# Fitting a nanobody to a TfoX N-terminal domain

The nanobody covers a mostly helical surface of a TfoX N-terminal domain-containing protein from Asanoa. One helix runs through the site, presenting small and nonpolar residues among charged ones. A second helix and adjoining loops form the edges.

Target sequence: MVRDEGLATQVRELVAGDPGVDERRMFGSLIFMVDGNMACGVRDDGLLVRVGKEATEAALAEPHVTPFEMGGGRRPGGWVVVGPAGLASEAALRDWVGRGVAYARTLPAK

Starting nanobody: QLQLQESGPGLVKPSETLSLTCTVSGGSVLEVLYSWGWIRQPPGKGLEWIGHIFYLGLTKYNPSLENRVTISVDTSKNQFSLKLSSVTAADTAVYYCARGRTLRSALEHRGQGTLVTVSS

Backbone model:
Amino acid sequence: MVRDEGLATQVRELVAGDPGVDERRMFGSLIFMVDGNMACGVRDDGLLVRVGKEATEAALAEPHVTPFEMGGGRRPGGWVVVGPAGLASEAALRDWVGRGVAYARTLPAK
Amino acid sequence: QLQLQESGPGLVKPSETLSLTCTVSGGSVLEVLYSWGWIRQPPGKGLEWIGHIFYLGLTKYNPSLENRVTISVDTSKNQFSLKLSSVTAADTAVYYCARGRTLRSALEHRGQGTLVTVSS
């Protein structure tokens, strides 16, 4: 709980001040929503990031980035998981959170 | 210090394409944490959001304009641009370019604005 709250607290602080941001527990993760659309999620193994289908291949080529895998072995397009080594600096964390939020902002509000 | 400067023709004929460029200094159009956008104010009316562009060319447009709007980035010149096609007199307005923060919902800095008149 406290260790998970560490990354979750950092992400929460990055997106604080936007009244359109909300949090939901789902998929074994704490998901940050932007105007009703999932942007990123805090997991035990890192940060789940919604980069969009067009950006997924390039994101997976970056260090410490792996495919997001759901139950039944499904890999929905548009999502990646960034491991702790890829989040080691505040700048790296801010960048990955920024990517997920940027994509979510392009979607219709829900 | 961030500065945004609009440039482009002040007069556009009906049915043609309005084209404006915003030159950015004191910042970079490549930054993930910023978005770059256009707003306008028709005479005697309030501000109207036109659209944003985010990193990697991701865009969001005002639904009322989306069929006629293209926003793009020229990274080599540190500029972003607006094209609004098929203009009418209703598109006469002061046009502003602006920067928003990706992690916030609103534009925060804007240029001085440039009047574009649509007239024969």

Numbering runs sequentially along each chain and follows no antibody scheme. Structures and outcomes are computed rather than measured, with each outcome reflecting how a structure prediction model scores the interface.

All three binding loops meet the main helix. In the starting design, CDR1 lies over target R94 to R99, CDR2 extends from target R99 to L107, and CDR3 reaches across to target L14 and A16. This design is the current lead until a mutant outranks it, and each mutant is made from the lead of the moment.

## The main helix and its CDR3 flank

Changing V to H at position 32 and L to I at position 58 gives a far poorer predicted binder. In the current lead, V32 rests against target D95, G98 and R99, and L58 against target Y103. Histidine is larger and more polar, while isoleucine branches nearer the backbone. Either could spoil the fit, but the model cannot place this mutant reliably.

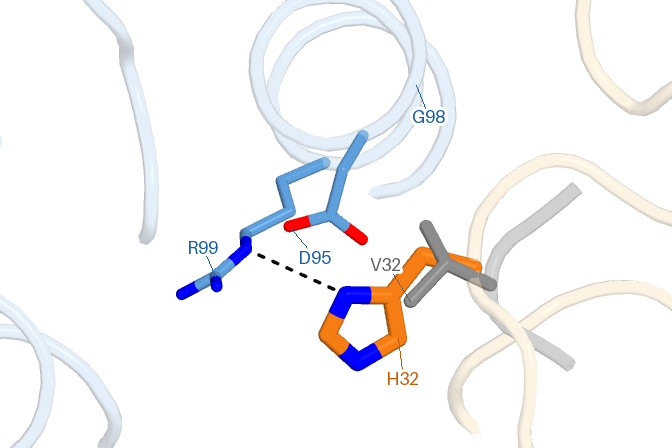
V to H at position 32, with the old side chain in gray, the new one in orange, and target D95, G98 and R99 in blue. In every panel, a dashed line is a polar contact in that particular model; the discussion ignores those that don't recur across predictions.

The mutant with T to V at position 102 ranks far better and becomes the current lead. Valine keeps threonine's contacts with target G98, V101 and A102 and its backbone hydrogen bond to target R105, although binder L103 loses touch with target L14. A methyl replaces a hydroxyl with little change in shape, which probably avoids burying a polar group against a nonpolar patch.

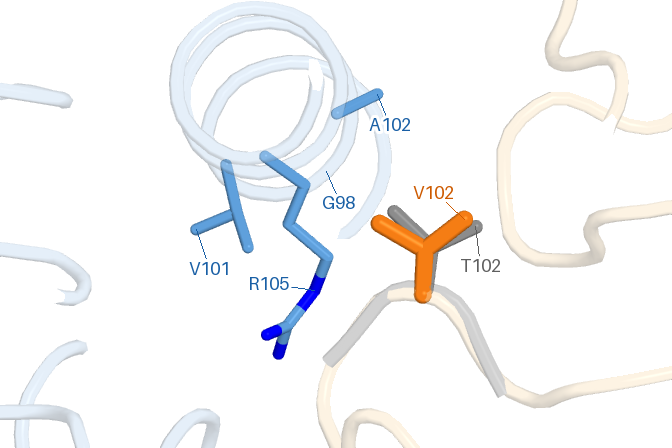
T to V at position 102, beside target G98, V101, A102 and R105.

Together, L to I at position 103 and R to M at position 104 rank worse. Binder residue 103 trades target V97 and V101 for V15 and G98. R104 only grazes the target in the current lead, whereas M104 lies against target G17 and D18 and hydrogen-bonds to D18 through its own backbone. These gains may not repay the lost nonpolar contact with the main helix.

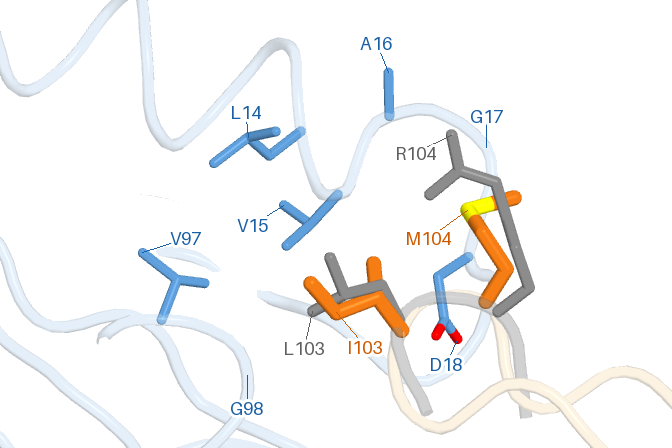
L to I at position 103 and R to M at position 104, with target L14 to D18, V97 and G98.

Combining L to Y at position 103 with R to W at position 104 is inferior by the score. Y103 spreads across target L14, V15, R94, V97, G98 and V101, with hydrogen bonds that include the backbones of R94 and G98. W104 meets target G17. The richer contacts do not explain the decline.

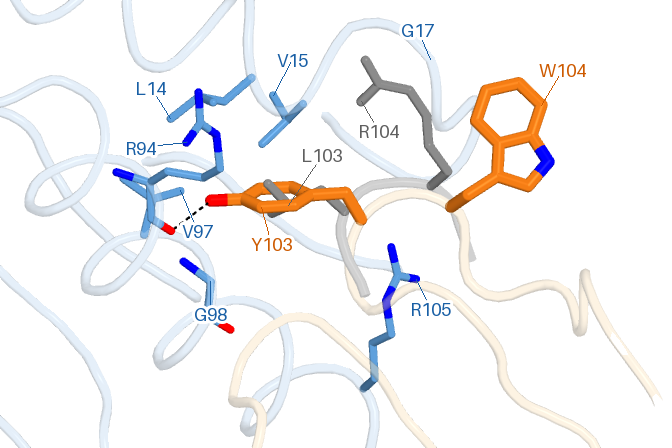
L to Y at position 103 and R to W at position 104, near target L14, G17, R94 and G98.

## The CDR1 and CDR2 side

With Y to D at position 55 and T to N at position 59, the nanobody ranks far worse. The lead's Y55 covers target R99 and A102, while T59 merely brushes target T106. Aspartate could in principle pair with arginine, but it lacks the ring's broad surface. That loss is a plausible cause, though the mutations are not separated and the mutant's placement is uncertain.

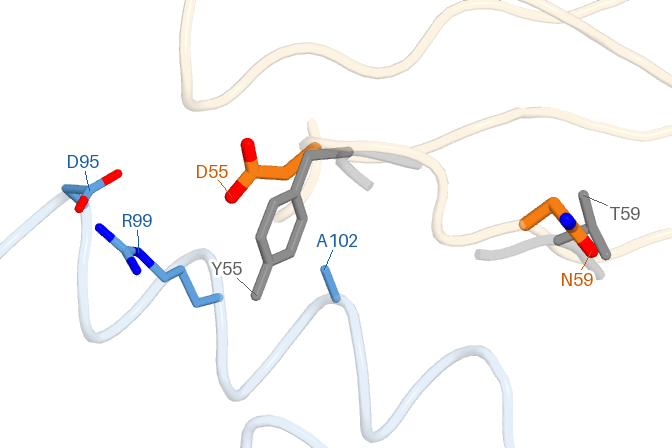
Y to D at position 55 and T to N at position 59, with target D95, R99 and A102.

On its own, L to Y at position 56 makes a much poorer predicted binder. L56 has only a glancing contact with target A55, and no dependable arrangement emerges with tyrosine. The ring may crowd the interface or reshape CDR2, so a light contact need not mean spare room.

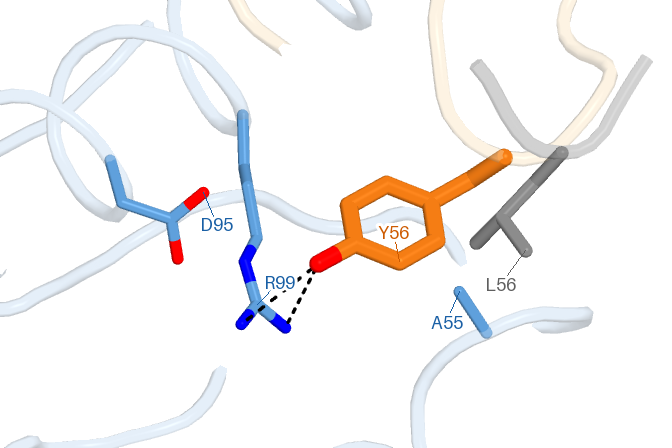
L to Y at position 56, near target A55, D95 and R99.

A mutant carrying V to Y at position 32 and S to E at position 105 is far inferior by the score. In the current lead, V32 sits against target D95, G98 and R99, and binder S105 hydrogen-bonds to target R105. Glutamate offers that arginine an opposite charge, yet the model settles on no clear pose. Tyrosine may be too bulky so near the helix, but either mutation could be responsible.

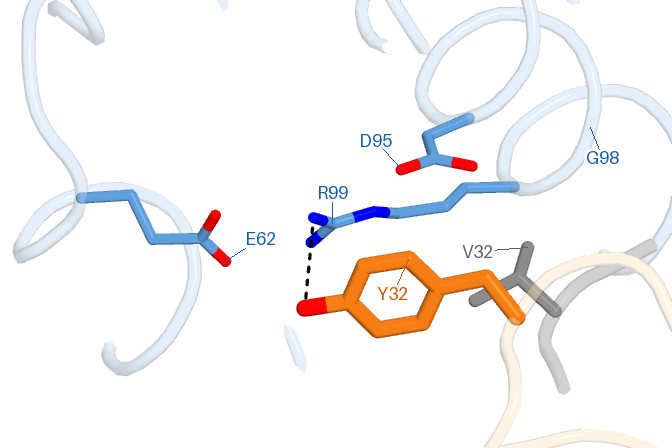
V to Y at position 32, with target E62, D95, G98 and R99.

## CDR3 around target V101 and R105

Changing V to T at position 102 and S to N at position 105 yields a poorer predicted binder. T102 keeps the backbone hydrogen bond but loses contact with target V101, and N105 touches target R105 without serine's hydrogen bond. Since threonine alone ranks well below valine here, the reversion could account for the decline.

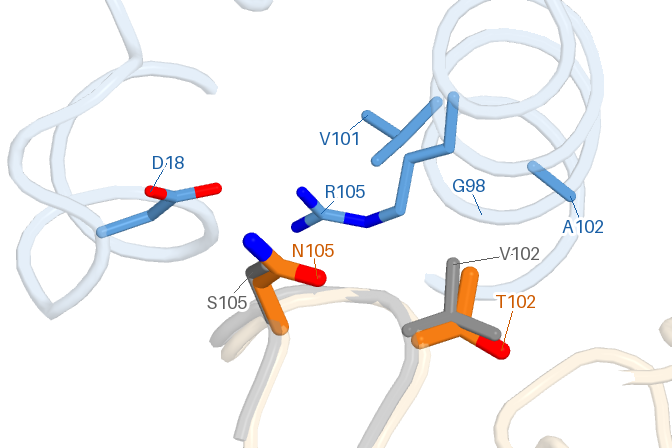
V to T at position 102 and S to N at position 105, beside target G98, V101, A102 and R105.

The pairing of V to G at position 102 with S to R at position 105 ranks far worse. Glycine removes the side chain that covers target G98, V101 and A102, and arginine brings a like charge toward target R105. Both are plausible liabilities, though there is no trustworthy pose to check them against.

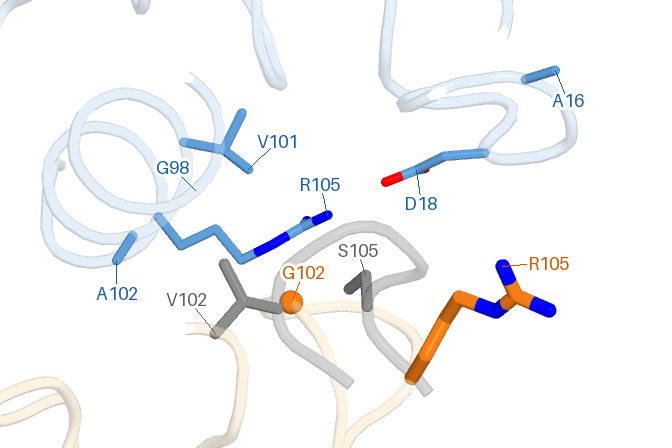
V to G at position 102 and S to R at position 105, laid onto the earlier design's pose near target D18, V101, A102 and R105.

Mutating L to F at position 103 leaves the ranking about the same, and the current lead keeps leucine. The ring retains target V97 and V101 and adds L14, V15, R94 and G98, while binder V32 loses target G98. This hollow between the helices appears to accept a larger nonpolar side chain without rewarding it.

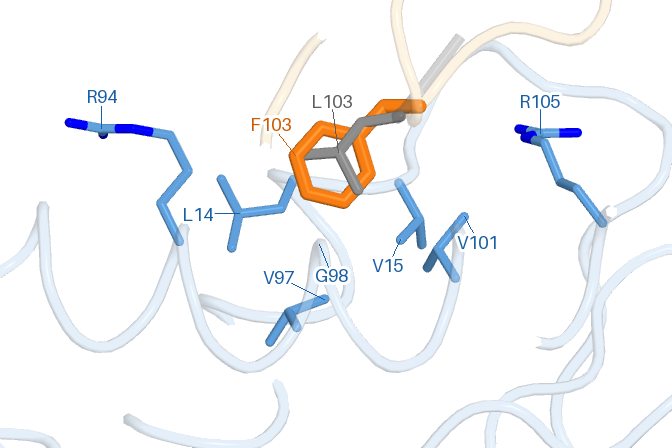
L to F at position 103, among target L14, V15, R94, V97, G98 and V101.

## Along the main helix, from R94 to T106

The mutant with V to A at position 32 and L to Y at position 58 is a far poorer predicted binder. Alanine offers less surface to target D95, G98 and R99, and tyrosine needs more room beside target Y103. The complex is too uncertain to show whether a gap, crowding or both are to blame.

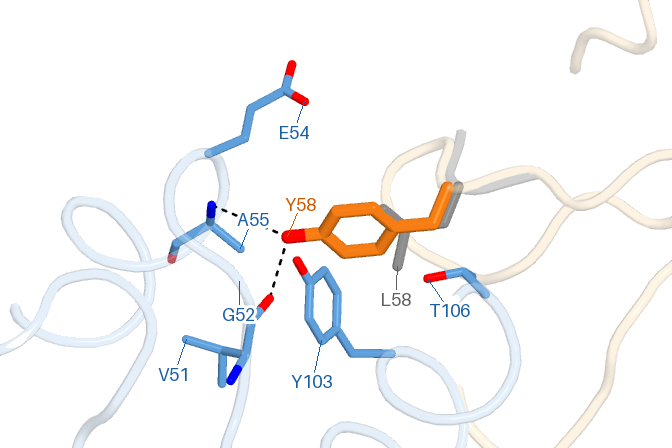
L to Y at position 58, near target A55, Y103 and T106.

Introducing F to L at position 54 and S to W at position 105 makes the design rank far worse. F54 spans target A102, R105 and T106, but L54 reaches only A102, and binder V32 also loses target G98. W105 leans on target R105 and makes a backbone hydrogen bond to target D18, which may be too little to offset the thinner coverage of the helix.

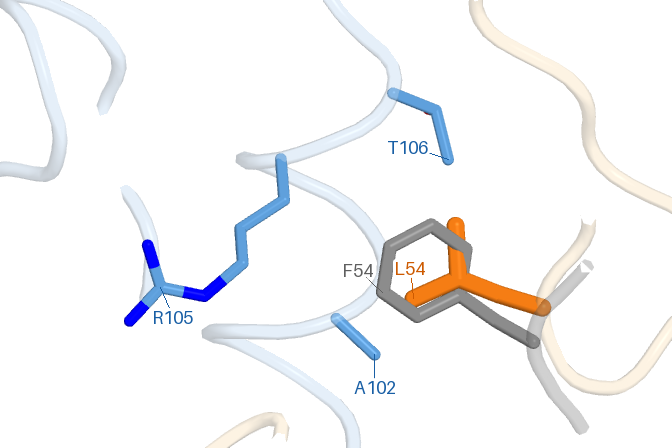
F to L at position 54, with target A102, R105 and T106.

When L to I at position 56 accompanies L to F at position 103, the result is inferior by the score. F103 makes the same contacts as it does alone, when the ranking hardly moves, so suspicion falls on I56. Like leucine, it just skims target A55, leaving the loss unexplained by contacts.

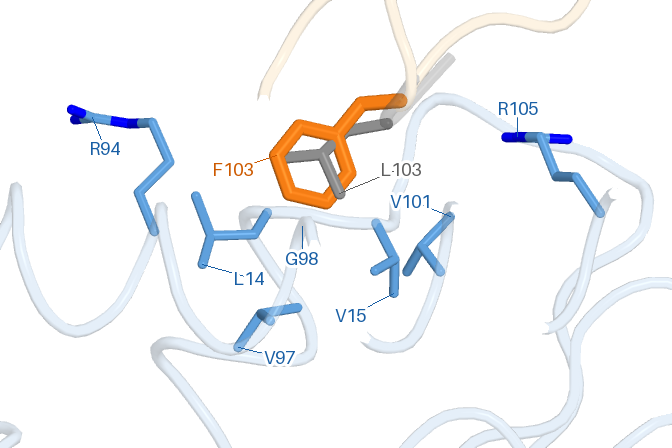
L to F at position 103, beside target L14, V15, V97 and V101.

A far poorer predicted binder results from K to D at position 60 and R to Y at position 104. The lead's K60 lies along target T106 and hydrogen-bonds to the backbone of target R105, while R104 lightly touches target L14, D18 and R105. Aspartate lacks lysine's reach and cannot donate that bond. This may matter, but both mutations remove positive charge and the mutant's pose is unresolved.

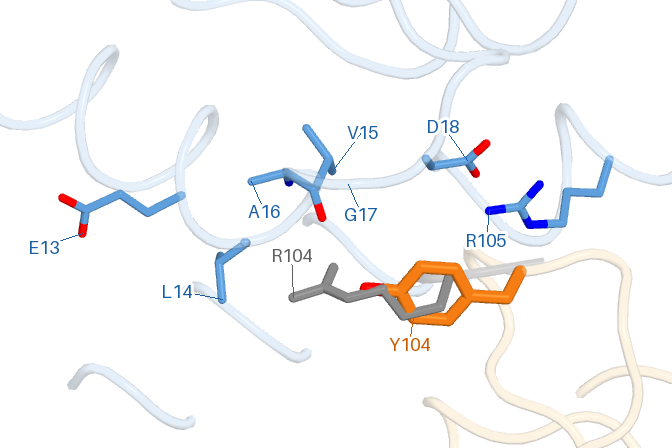
R to Y at position 104, laid onto the earlier design's pose beside target E13 to D18 and R105.

The combination of V to R at position 32 and L to Q at position 33 ranks much worse. R32 forms a salt bridge with target D95 but also approaches the like charge of target R99. Q33 gives up leucine's contact with target R94, while binder L58 gains target A102. The salt bridge seems a poor exchange for close nonpolar packing.

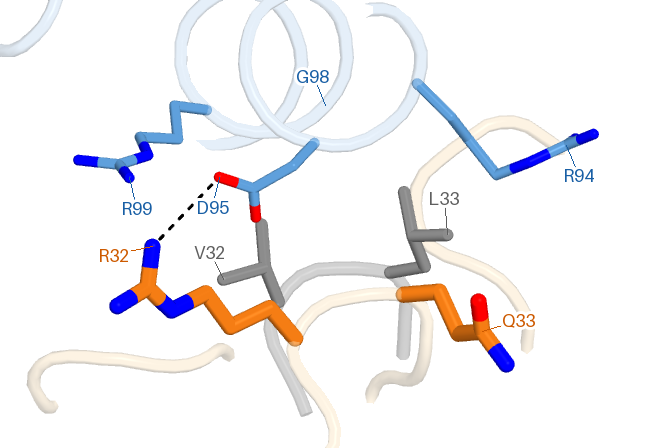
V to R at position 32 and L to Q at position 33, with target R94, D95, G98 and R99.

## The loop margins and the center of CDR3

Changing L to G at position 30 and S to G at position 105 gives a better predicted binder, and both mutations pass into the current lead. Position 30 has no stable target contact before or after. G105 gives up serine's hydrogen bond to target R105 and only grazes it and D18. Glycine may let either loop settle more comfortably, but the contacts do not explain the gain.

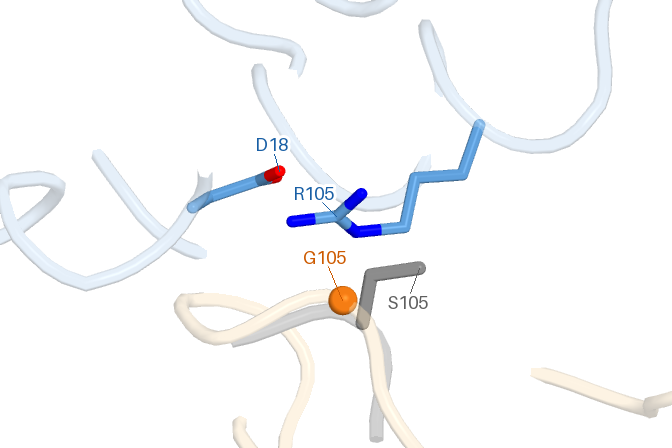
S to G at position 105, near target D18 and R105.

The mutant with R to L at position 101 and A to R at position 106 is superior by the score and becomes the current lead. Neither position holds a steady contact with the target, before or after. Nearby, binder R104 gains hydrogen bonds to the backbones of target E13 and A16, and contact with target G98 passes from binder V102 to L103. The pair may act indirectly by adjusting how CDR3 sits.

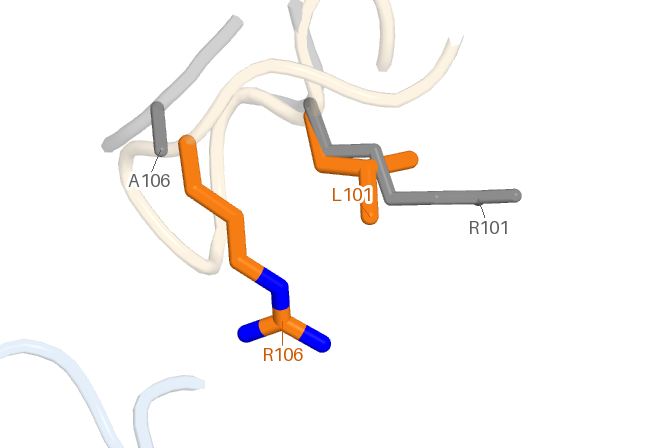
R to L at position 101 and A to R at position 106, with no target residue close enough to be drawn.

With V to F at position 102, the design ranks far worse. V102 fits against target V101 and A102 while its backbone hydrogen-bonds to target R105. The model finds no convincing placement with phenylalanine, whose ring is probably too large for so close an approach.

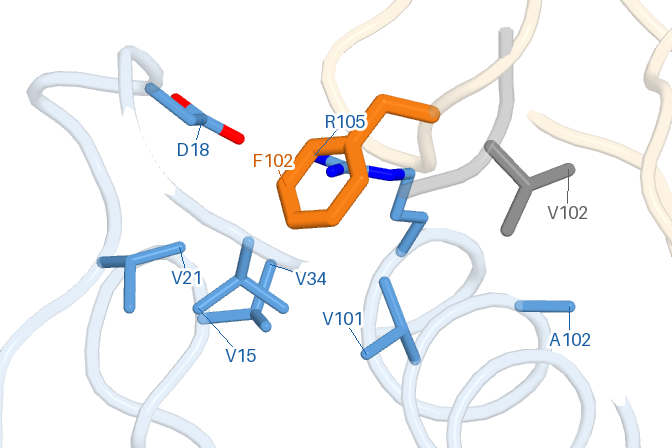
V to F at position 102, laid onto the earlier design's pose near target V15, V101, A102 and R105.

## The interface as a whole

The best design overall carries L to G at position 30, R to L at position 101, T to V at position 102, S to G at position 105 and A to R at position 106. It is a far better predicted binder than the start, and its interface is modelled with confidence.

Final nanobody: QLQLQESGPGLVKPSETLSLTCTVSGGSVGEVLYSWGWIRQPPGKGLEWIGHIFYLGLTKYNPSLENRVTISVDTSKNQFSLKLSSVTAADTAVYYCARGLVLRGRLEHRGQGTLVTVSS

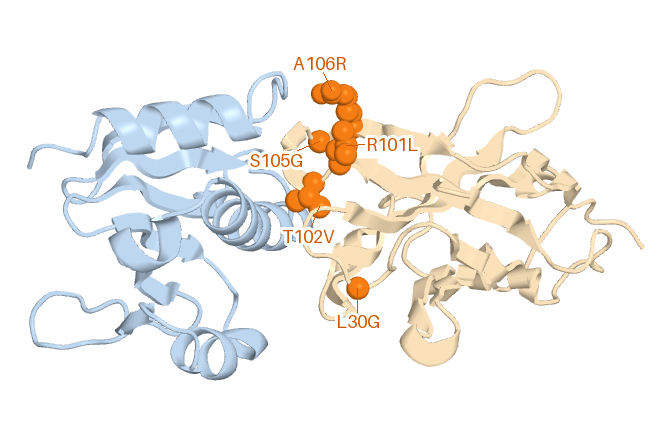
The final complex, with the target in pale blue, the binder in pale orange and the side chains that differ from the start as orange spheres.

The predictions favor close nonpolar coverage of the main helix. The clearest preference is for valine at binder position 102, against target V101 and A102, where polar threonine and bulky phenylalanine each rank far lower. Binder position 103 accepts leucine or phenylalanine between the helices.

The favored design also keeps aromatic F54 and Y55 over target R99, A102, R105 and T106, aliphatic V32, L33 and L58 along the same helix, and L56 at the rim. The long hydrogen-bond donors K60 and R104 reach the target backbone at the edges. Most of these positions change only in pairs, so their individual needs are less certain.

The predictions argue against aromatic bulk at binder positions 56 and 102 and, more tentatively, against shrinking the CDR2 rings or putting large or polar side chains at positions 32 and 33. They do not reliably reward extra contacts. They do favor glycines at positions 30 and 105 together, and L101 with R106, at loop positions that scarcely meet the target.